Designing a nanobody against yeast glucosamine 6-phosphate N-acetyltransferase

How do you grip a surface where acidic and basic side chains sit among small hydrophobic patches? Covering the patches pays, but each polar group pulled out of water needs a new partner. That is the problem at this site on glucosamine 6-phosphate N-acetyltransferase from Saccharomyces cerevisiae. Every structure and binding effect here is computed, not measured.

The target: SLPDGFYIRRMEEGDLEQVTETLKVLTTVGTITPESFSKLIKYWNEATVWNDNEDKKIMQYNPMVIVDKRTETVAATGNIIIERKIIHELGLCGHIEDIAVNSKYQGQGLGKLLIDQLVTIGFDYGCYKIILDCDEKNVKFYEKCGFSNAGVEMQIRK

The starting nanobody: EVQLVESGGGVVQPGGSLRLSCAASGFKISDYDMYWYRQAAGIERELIAYILINNLKEYVDSVKGRFTISRDNSENTMYLQMNSLRAEDTGLYYCARYDPNGGGKSGRRLVPDHWGQGTLVTVSS

The predicted pose of the binder on its target:
Amino acid sequence: SLPDGFYIRRMEEGDLEQVTETLKVLTTVGTITPESFSKLIKYWNEATVWNDNEDKKIMQYNPMVIVDKRTETVAATGNIIIERKIIHELGLCGHIEDIAVNSKYQGQGLGKLLIDQLVTIGFDYGCYKIILDCDEKNVKFYEKCGFSNAGVEMQIRK
Amino acid sequence: EVQLVESGGGVVQPGGSLRLSCAASGFKISDYDMYWYRQAAGIERELIAYILINNLKEYVDSVKGRFTISRDNSENTMYLQMNSLRAEDTGLYYCARYDPNGGGKSGRRLVPDHWGQGTLVTVSS
């Protein structure tokens, strides 16, 4: 449902400044030109996951923003990426990435709302599961969103 | 040429149902965010439901649980199933499309780029 005073949509090329500012709560963003961002948005809006049923188009990237209706400010951002796998009879797995809530909007339930919407996208596509990685401090938050702890993240950095 | 043609409106008693159709031509509805609006007499056009290119669906509170938006990409048609209709649902119903790549510099405006002509729904006893 539409939250009071907020709406959700896909990320758009005009969101560059607000999305990059929101994402700084997570990690380094760097410098992104409007031109390269527009190319990314176009790529994301055109990338699909193979599906034999041509009537059931599957978007590979699903970058979403929650927007404050009054100010048109991006309040939260997140993505669910859809992966076709061999396992589970060529099943689909959703990967939630880059969840951030603008610091001015924290404490209003927007994080859970965003996660719920991303999960809806994934299960509507027929994903057999949806996964994410998080810091230990966020485990209880994601458990309230319906996730369970399934293991640990391993990484190698350059 | 881009066209949107609504149909399925009519007169129905309170508690009844109608299914509206929005037939699209000149583009694939799977590539666009699609919207239903309604306009009652003397009131500005209001958004009531939308379906995004990734199939996320949203509804305003006044219709949630009663209305269902969907689309059939093979028929290039969007639908609005309206159940448990009330007198306040009376109005002219429009479908509209929004280019997900057309957000402009502001990036936050949900402004449709094409509209249908509308189909009239009258709920009266």

Numbering runs sequentially along each chain, without an antibody scheme. Initially, the binder's CDR1 meets target K57, CDR2 covers a patch around target I8, Q117 and I121, and CDR3 reaches target E12 and N45. Each trial makes one or more swaps in the reference, the best binder so far.

G104 in CDR3 shares a backbone hydrogen bond with target G14. What does G104L do to the predicted strength of the complex? Nothing notable, so the reference stands. Leucine rests against target E12 and E13, while binder S106 takes over bonding to G14, perhaps an even trade.

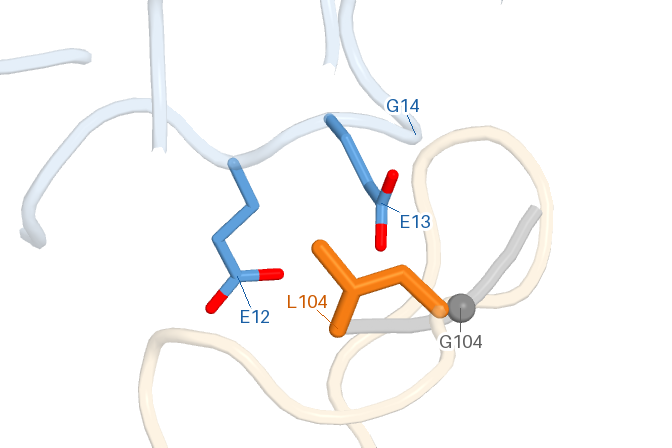
G104L beside target E12, E13 and G14, with the old side chain gray, the new one orange and target residues blue. Dashes in these pictures mark polar contacts in a single prediction; a bond that most other predictions lack is treated as absent in the text.

R108 in CDR3 only grazes target E72. Is it true that R108Y would leave binding unaffected? No, predicted binding drops. Tyrosine finds no lasting partner, and the binder's framework loses packing against target D55, though the local contacts do not explain why.

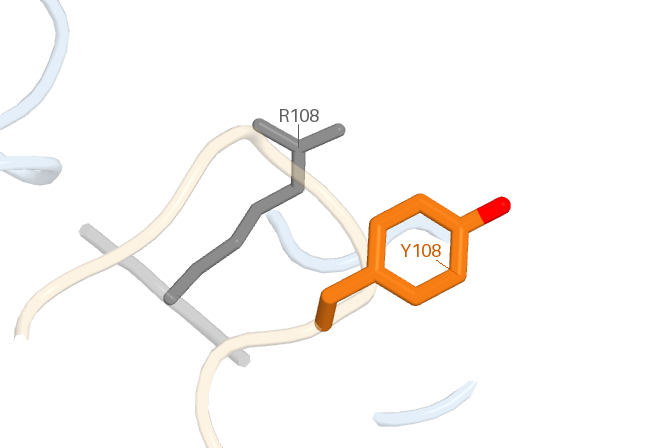
R108Y, with the old binder laid onto the new pose and no target residue near enough to draw.

N55 in CDR2 skims target K57, D124 and Y125; in CDR3, N101 hydrogen-bonds to target N45 and R109 brushes target Y7, E12 and E72. If N55G/N101L/R109G were built, would it beat the reference? Probably not; it is predicted to fall far short. No reliable binding arrangement emerges, so we cannot blame any one swap.

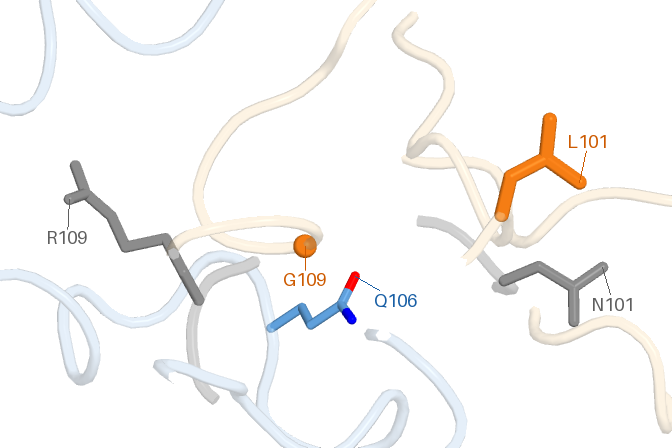
N101L and R109G with target Q106, the old binder laid onto the new pose.

V111 in CDR3 has no regular partner on the target. What does V111I do to the modelled complex? It strengthens it slightly, making this the reference. Isoleucine has no partner either, so contacts do not explain the gain; its extra bulk may support the loop.

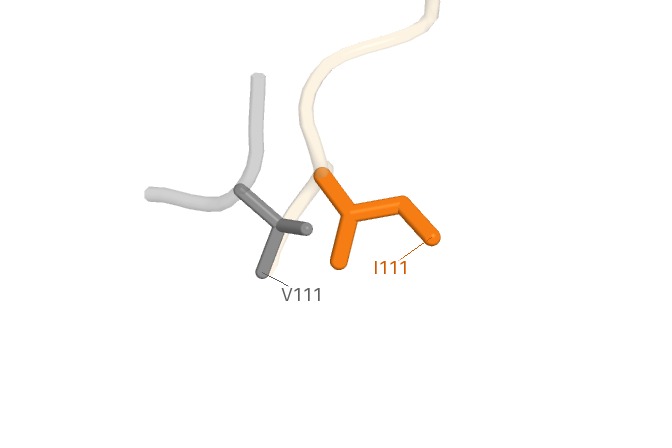
V111I, with no target residue near enough to draw.

In this reference, E58 in CDR2 lies against target I8, while binder R109 forms a salt bridge with target E12 and presses against target R9. Would E58Q/R109G leave binding unaffected? Yes, essentially, in the prediction, so neither is kept. Glutamine retains I8 and hydrogen-bonds to target Q117. Glycine gives up both an attraction to E12 and a repulsion from R9, which may cancel.

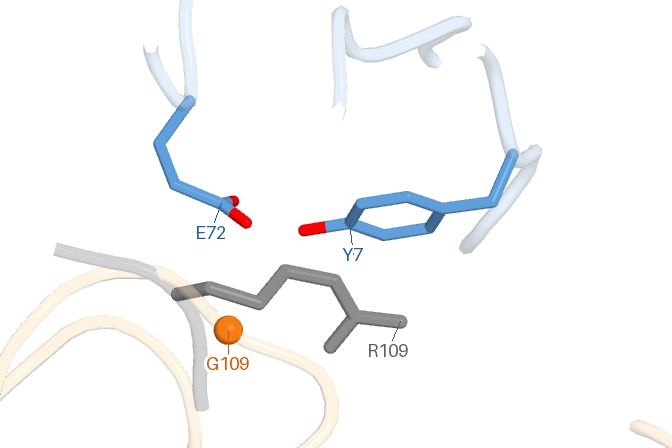
R109G with target Y7 and E72, the old binder laid onto the new pose.

Binder N101 hydrogen-bonds to target N45, and binder G104 just reaches target E13. Would N101L/G104R outdo the reference? Probably not; its computed binding is weaker. Leucine lies against target I41, K42 and N45 without the hydrogen bond, and arginine finds no stable contact. The lost bond may matter, but the swaps are not separated.

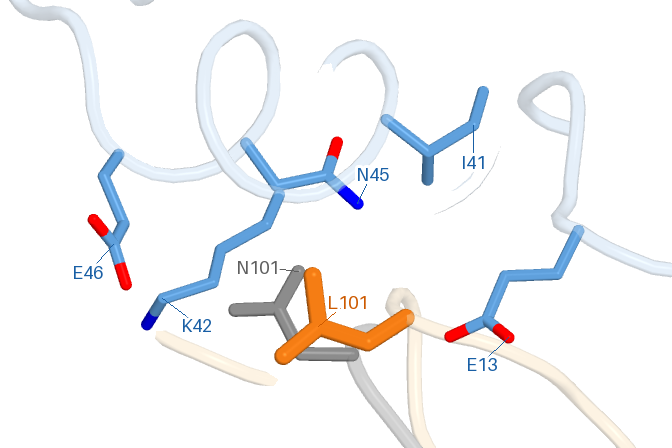
N101L among target E13, I41, K42, N45 and E46.

S30 in CDR1 grazes target K57, binder E58 touches target I8, and binder R109 meets target R9 and E12. What does S30L/E58Q/R109G do to the complex? It is predicted to strengthen it slightly, and all three swaps carry forward. L30 packs against target D55 and K57, Q58 bonds to target Q117, and G109 has no lasting contact. Since the other two swaps were neutral together, the gain points to leucine, which probably suits the hydrocarbon stretch of the lysine.

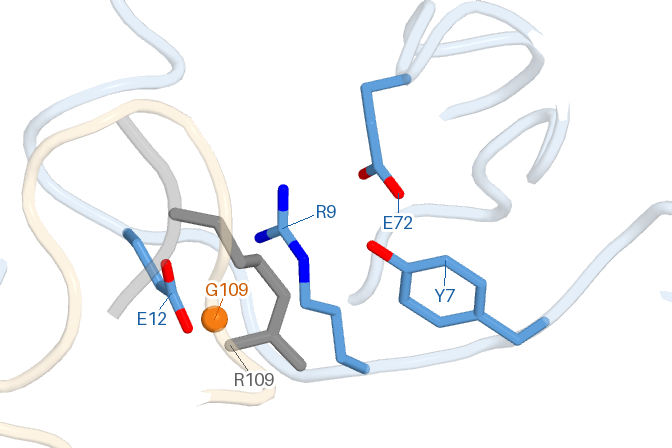
R109G with target Y7, R9, E12 and E72.

Binder Q58 now touches target I8 and Q117, and Y98 in CDR3 hydrogen-bonds to target E12. Is binding indifferent to Q58L/Y98R? No, it is expected to rise slightly, and this becomes the reference. Leucine drops the Q117 bond and covers target L2 and I8. Arginine forms a salt bridge with E12, despite target R9 nearby. This trial alone cannot divide the credit.

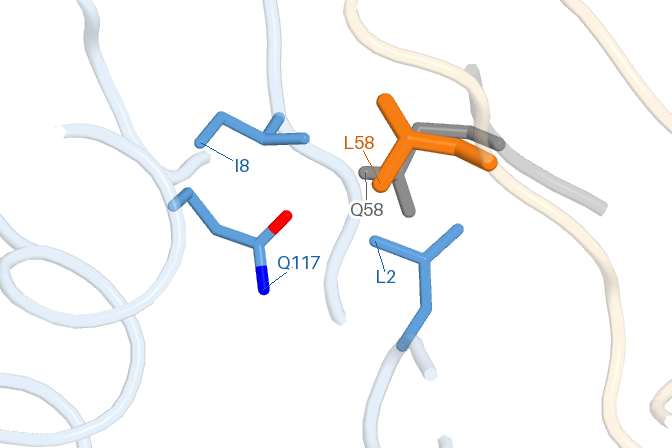
Q58L with target L2, I8 and Q117.

Binder N55 skims target D124 and Y125, and binder L58 covers target L2 and I8. Assuming N55K/L58V were made, would it beat the reference? Probably not; it falls short in the prediction. Lysine reaches Y125 and the backbone of D124, but valine scarcely meets I8, and binder L56 loses target Q117 and T120. Thinner packing may outweigh the new bond.

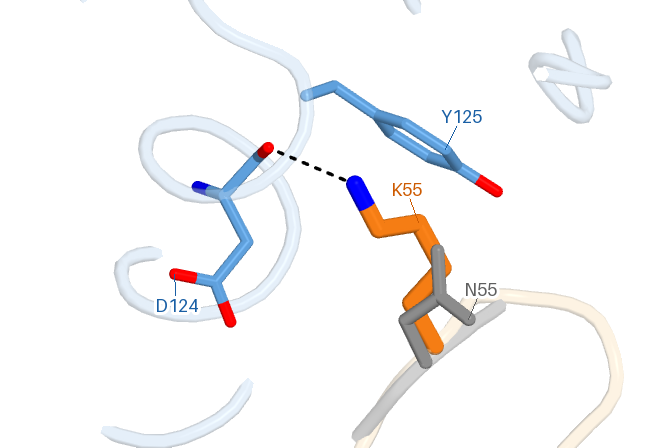
N55K with target D124 and Y125.

Binder L30 leans on target K57, and binder G104 grazes target E13. What does L30N/G104R do to predicted binding? It weakens it. Arginine gains a salt bridge to target E12, but asparagine hardly reaches target D55 or K57. The lost CDR1 packing is a likely cost, consistent with leucine's earlier benefit.

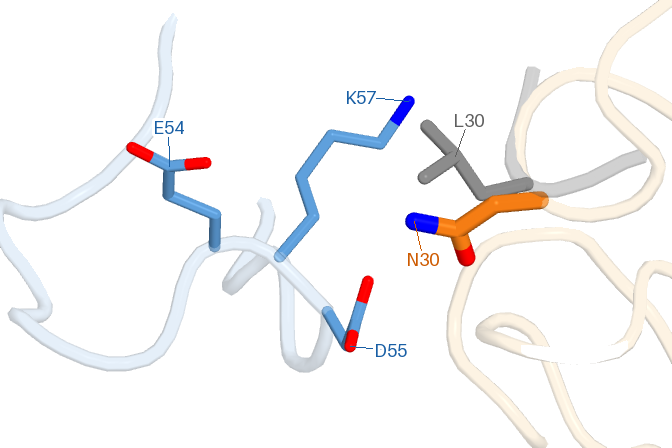
L30N with target E54, D55 and K57.

Binder R98 pairs with target E12, while binder G104 remains near target E13. Is it true that R98Y/G104R would make no difference? Yes, computed binding is about the same, and the reference stays. Tyrosine hydrogen-bonds to E12, while R104 takes over the salt bridge and bonds to the backbone of target G14. Perhaps either position can supply the charge.

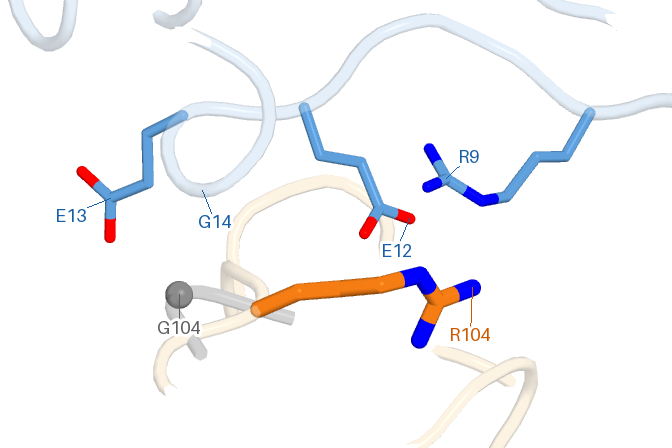
G104R with target R9, E12, E13 and G14.

Start again from binder R98 paired with target E12 and binder G104 near target E13. Would R98N/G104N bind better than the reference? Probably not; it is modelled as weaker. N104 makes a backbone hydrogen bond to E13, but the short, neutral N98 hardly reaches E12. Binder K105 pairs with E12 instead, apparently without making up the loss.

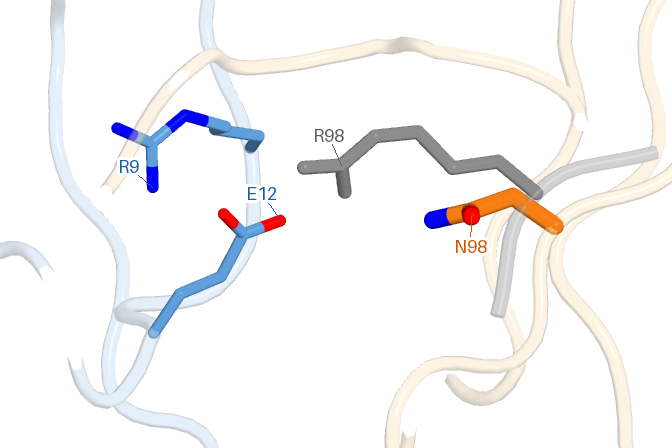
R98N with target R9 and E12.

Binder L58 sits against target L2 and I8. What does L58Q do to the predicted complex? It strengthens it slightly, and glutamine returns to the reference. It keeps I8 and restores the hydrogen bond to target Q117, which seems worth more than leucine's extra packing. That suggests Y98R drove the gain when it arrived with Q58L.

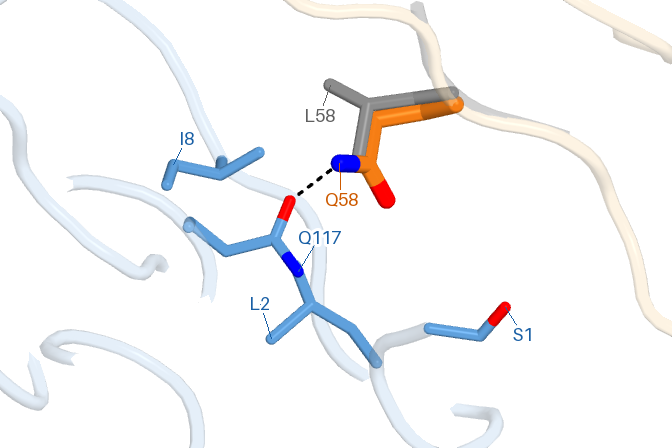
L58Q with target S1, L2, I8 and Q117.

With binder Q58 again engaging target I8 and Q117, would Q58W leave binding unchanged? No, predicted binding probably drops, though this is uncertain. Tryptophan meets target Y7 and K69 instead, and binder L56 loses target T120. The ring may be too large for glutamine's place.

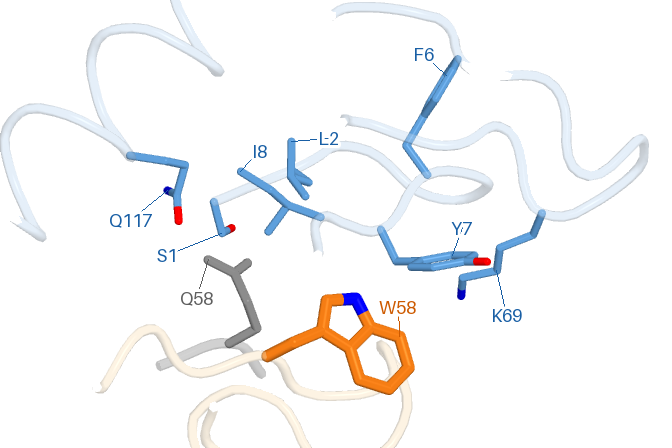
Q58W with target residues including Y7, I8, K69 and Q117.

N54 in CDR2 hydrogen-bonds to target N62 and nestles against target I121 and Y125. If we built N54Y, would it beat the reference? Probably not; it is expected to bind less well. Tyrosine adds target M64 and a bond to target R10, but loses the N62 bond, while binder I53 and L56 lose packing. Its bulk plausibly displaces its neighbours.

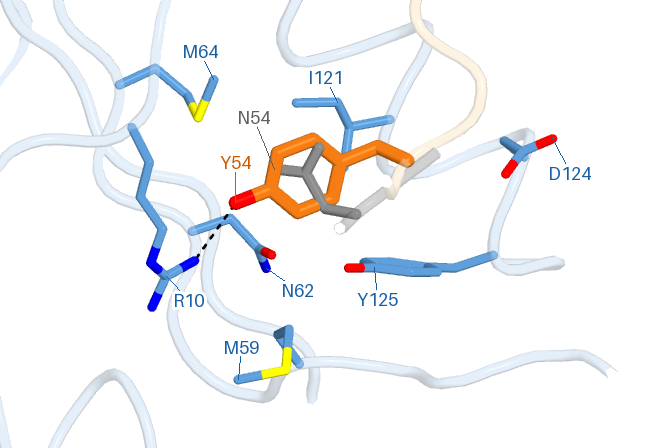
N54Y with target residues including R10, N62, M64, I121 and Y125.

Binder N55 makes only glancing contact with target D124 and Y125. What does N55A do to the modelled complex? It weakens it. Alanine holds nothing on the target, and binder N54 loses Y125. Asparagine readily adopts turn conformations that alanine disfavors, so it may be shaping CDR2.

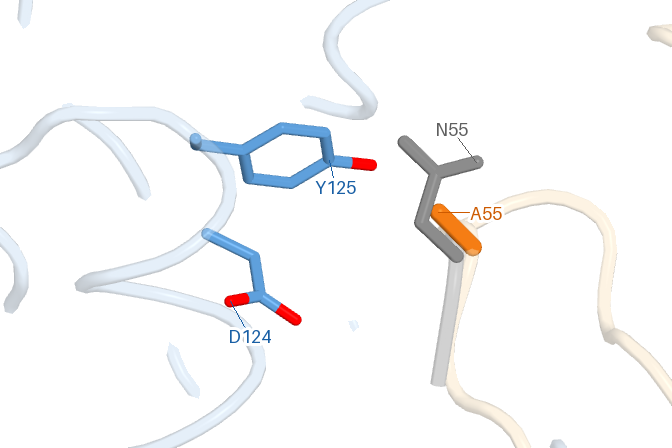
N55A with target D124 and Y125.

Binder N101 still hydrogen-bonds to target N45, and binder G104 now has no stable contact. Is it true that N101L/G104R would leave this reference's binding unaffected? No, predicted binding rises greatly, and both swaps are kept. Leucine now packs against target R10, N45 and M59, with a backbone hydrogen bond to N45. Arginine has no lasting partner, so leucine looks the likelier contributor, though neither is tested alone. The same pair lost before S30L, E58Q, Y98R and R109G were present; those swaps may let CDR3 seat leucine against the methionine.

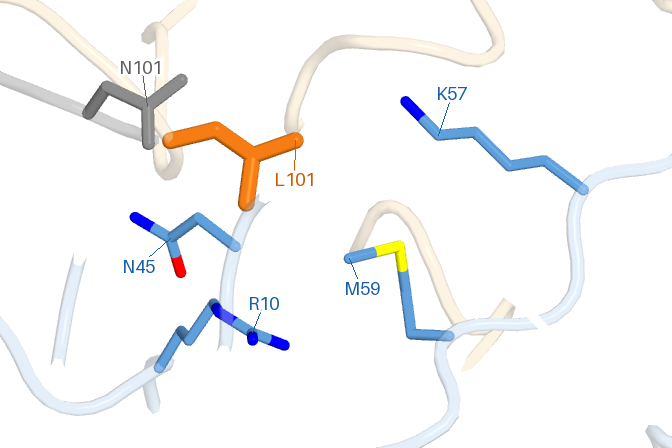
N101L with target R10, N45, K57 and M59.

The best design overall is therefore S30L/E58Q/Y98R/N101L/G104R/R109G/V111I, confidently modelled and predicted to bind far better than the start.

Its sequence: EVQLVESGGGVVQPGGSLRLSCAASGFKILDYDMYWYRQAAGIERELIAYILINNLKQYVDSVKGRFTISRDNSENTMYLQMNSLRAEDTGLYYCARRDPLGGRKSGRGLIPDHWGQGTLVTVSS

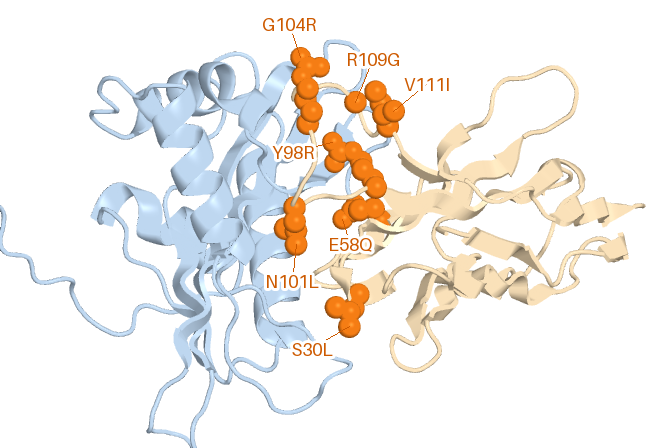
The whole final complex, with the target pale blue, the binder pale orange and side chains that differ from the start as orange spheres.

So what does this target want? In CDR1, the predictions favor leucine at 30 against target D55 and K57, beside the salt bridge from binder D31 to K57. In CDR2, they favor hydrophobic packing edged with amides: L56 covers target I8 and I121, Y50 bonds to the backbone of I8, and N54, N55 and Q58 bond to target N62, D124 and Q117 respectively. In CDR3, they favor arginine at 98 facing target E12, slightly prefer isoleucine at 111, and reward leucine at 101 together with arginine at 104 when the leucine can reach target R10 and M59.

The predictions disfavor aromatic swaps at binder positions 54, 108 and probably 58, as well as alanine at 55 and the combinations that shorten side chains at 30, 58 or 98. They also caution against judging a swap by its added contacts or by one background alone, since the same pair can lose in one binder and win in another.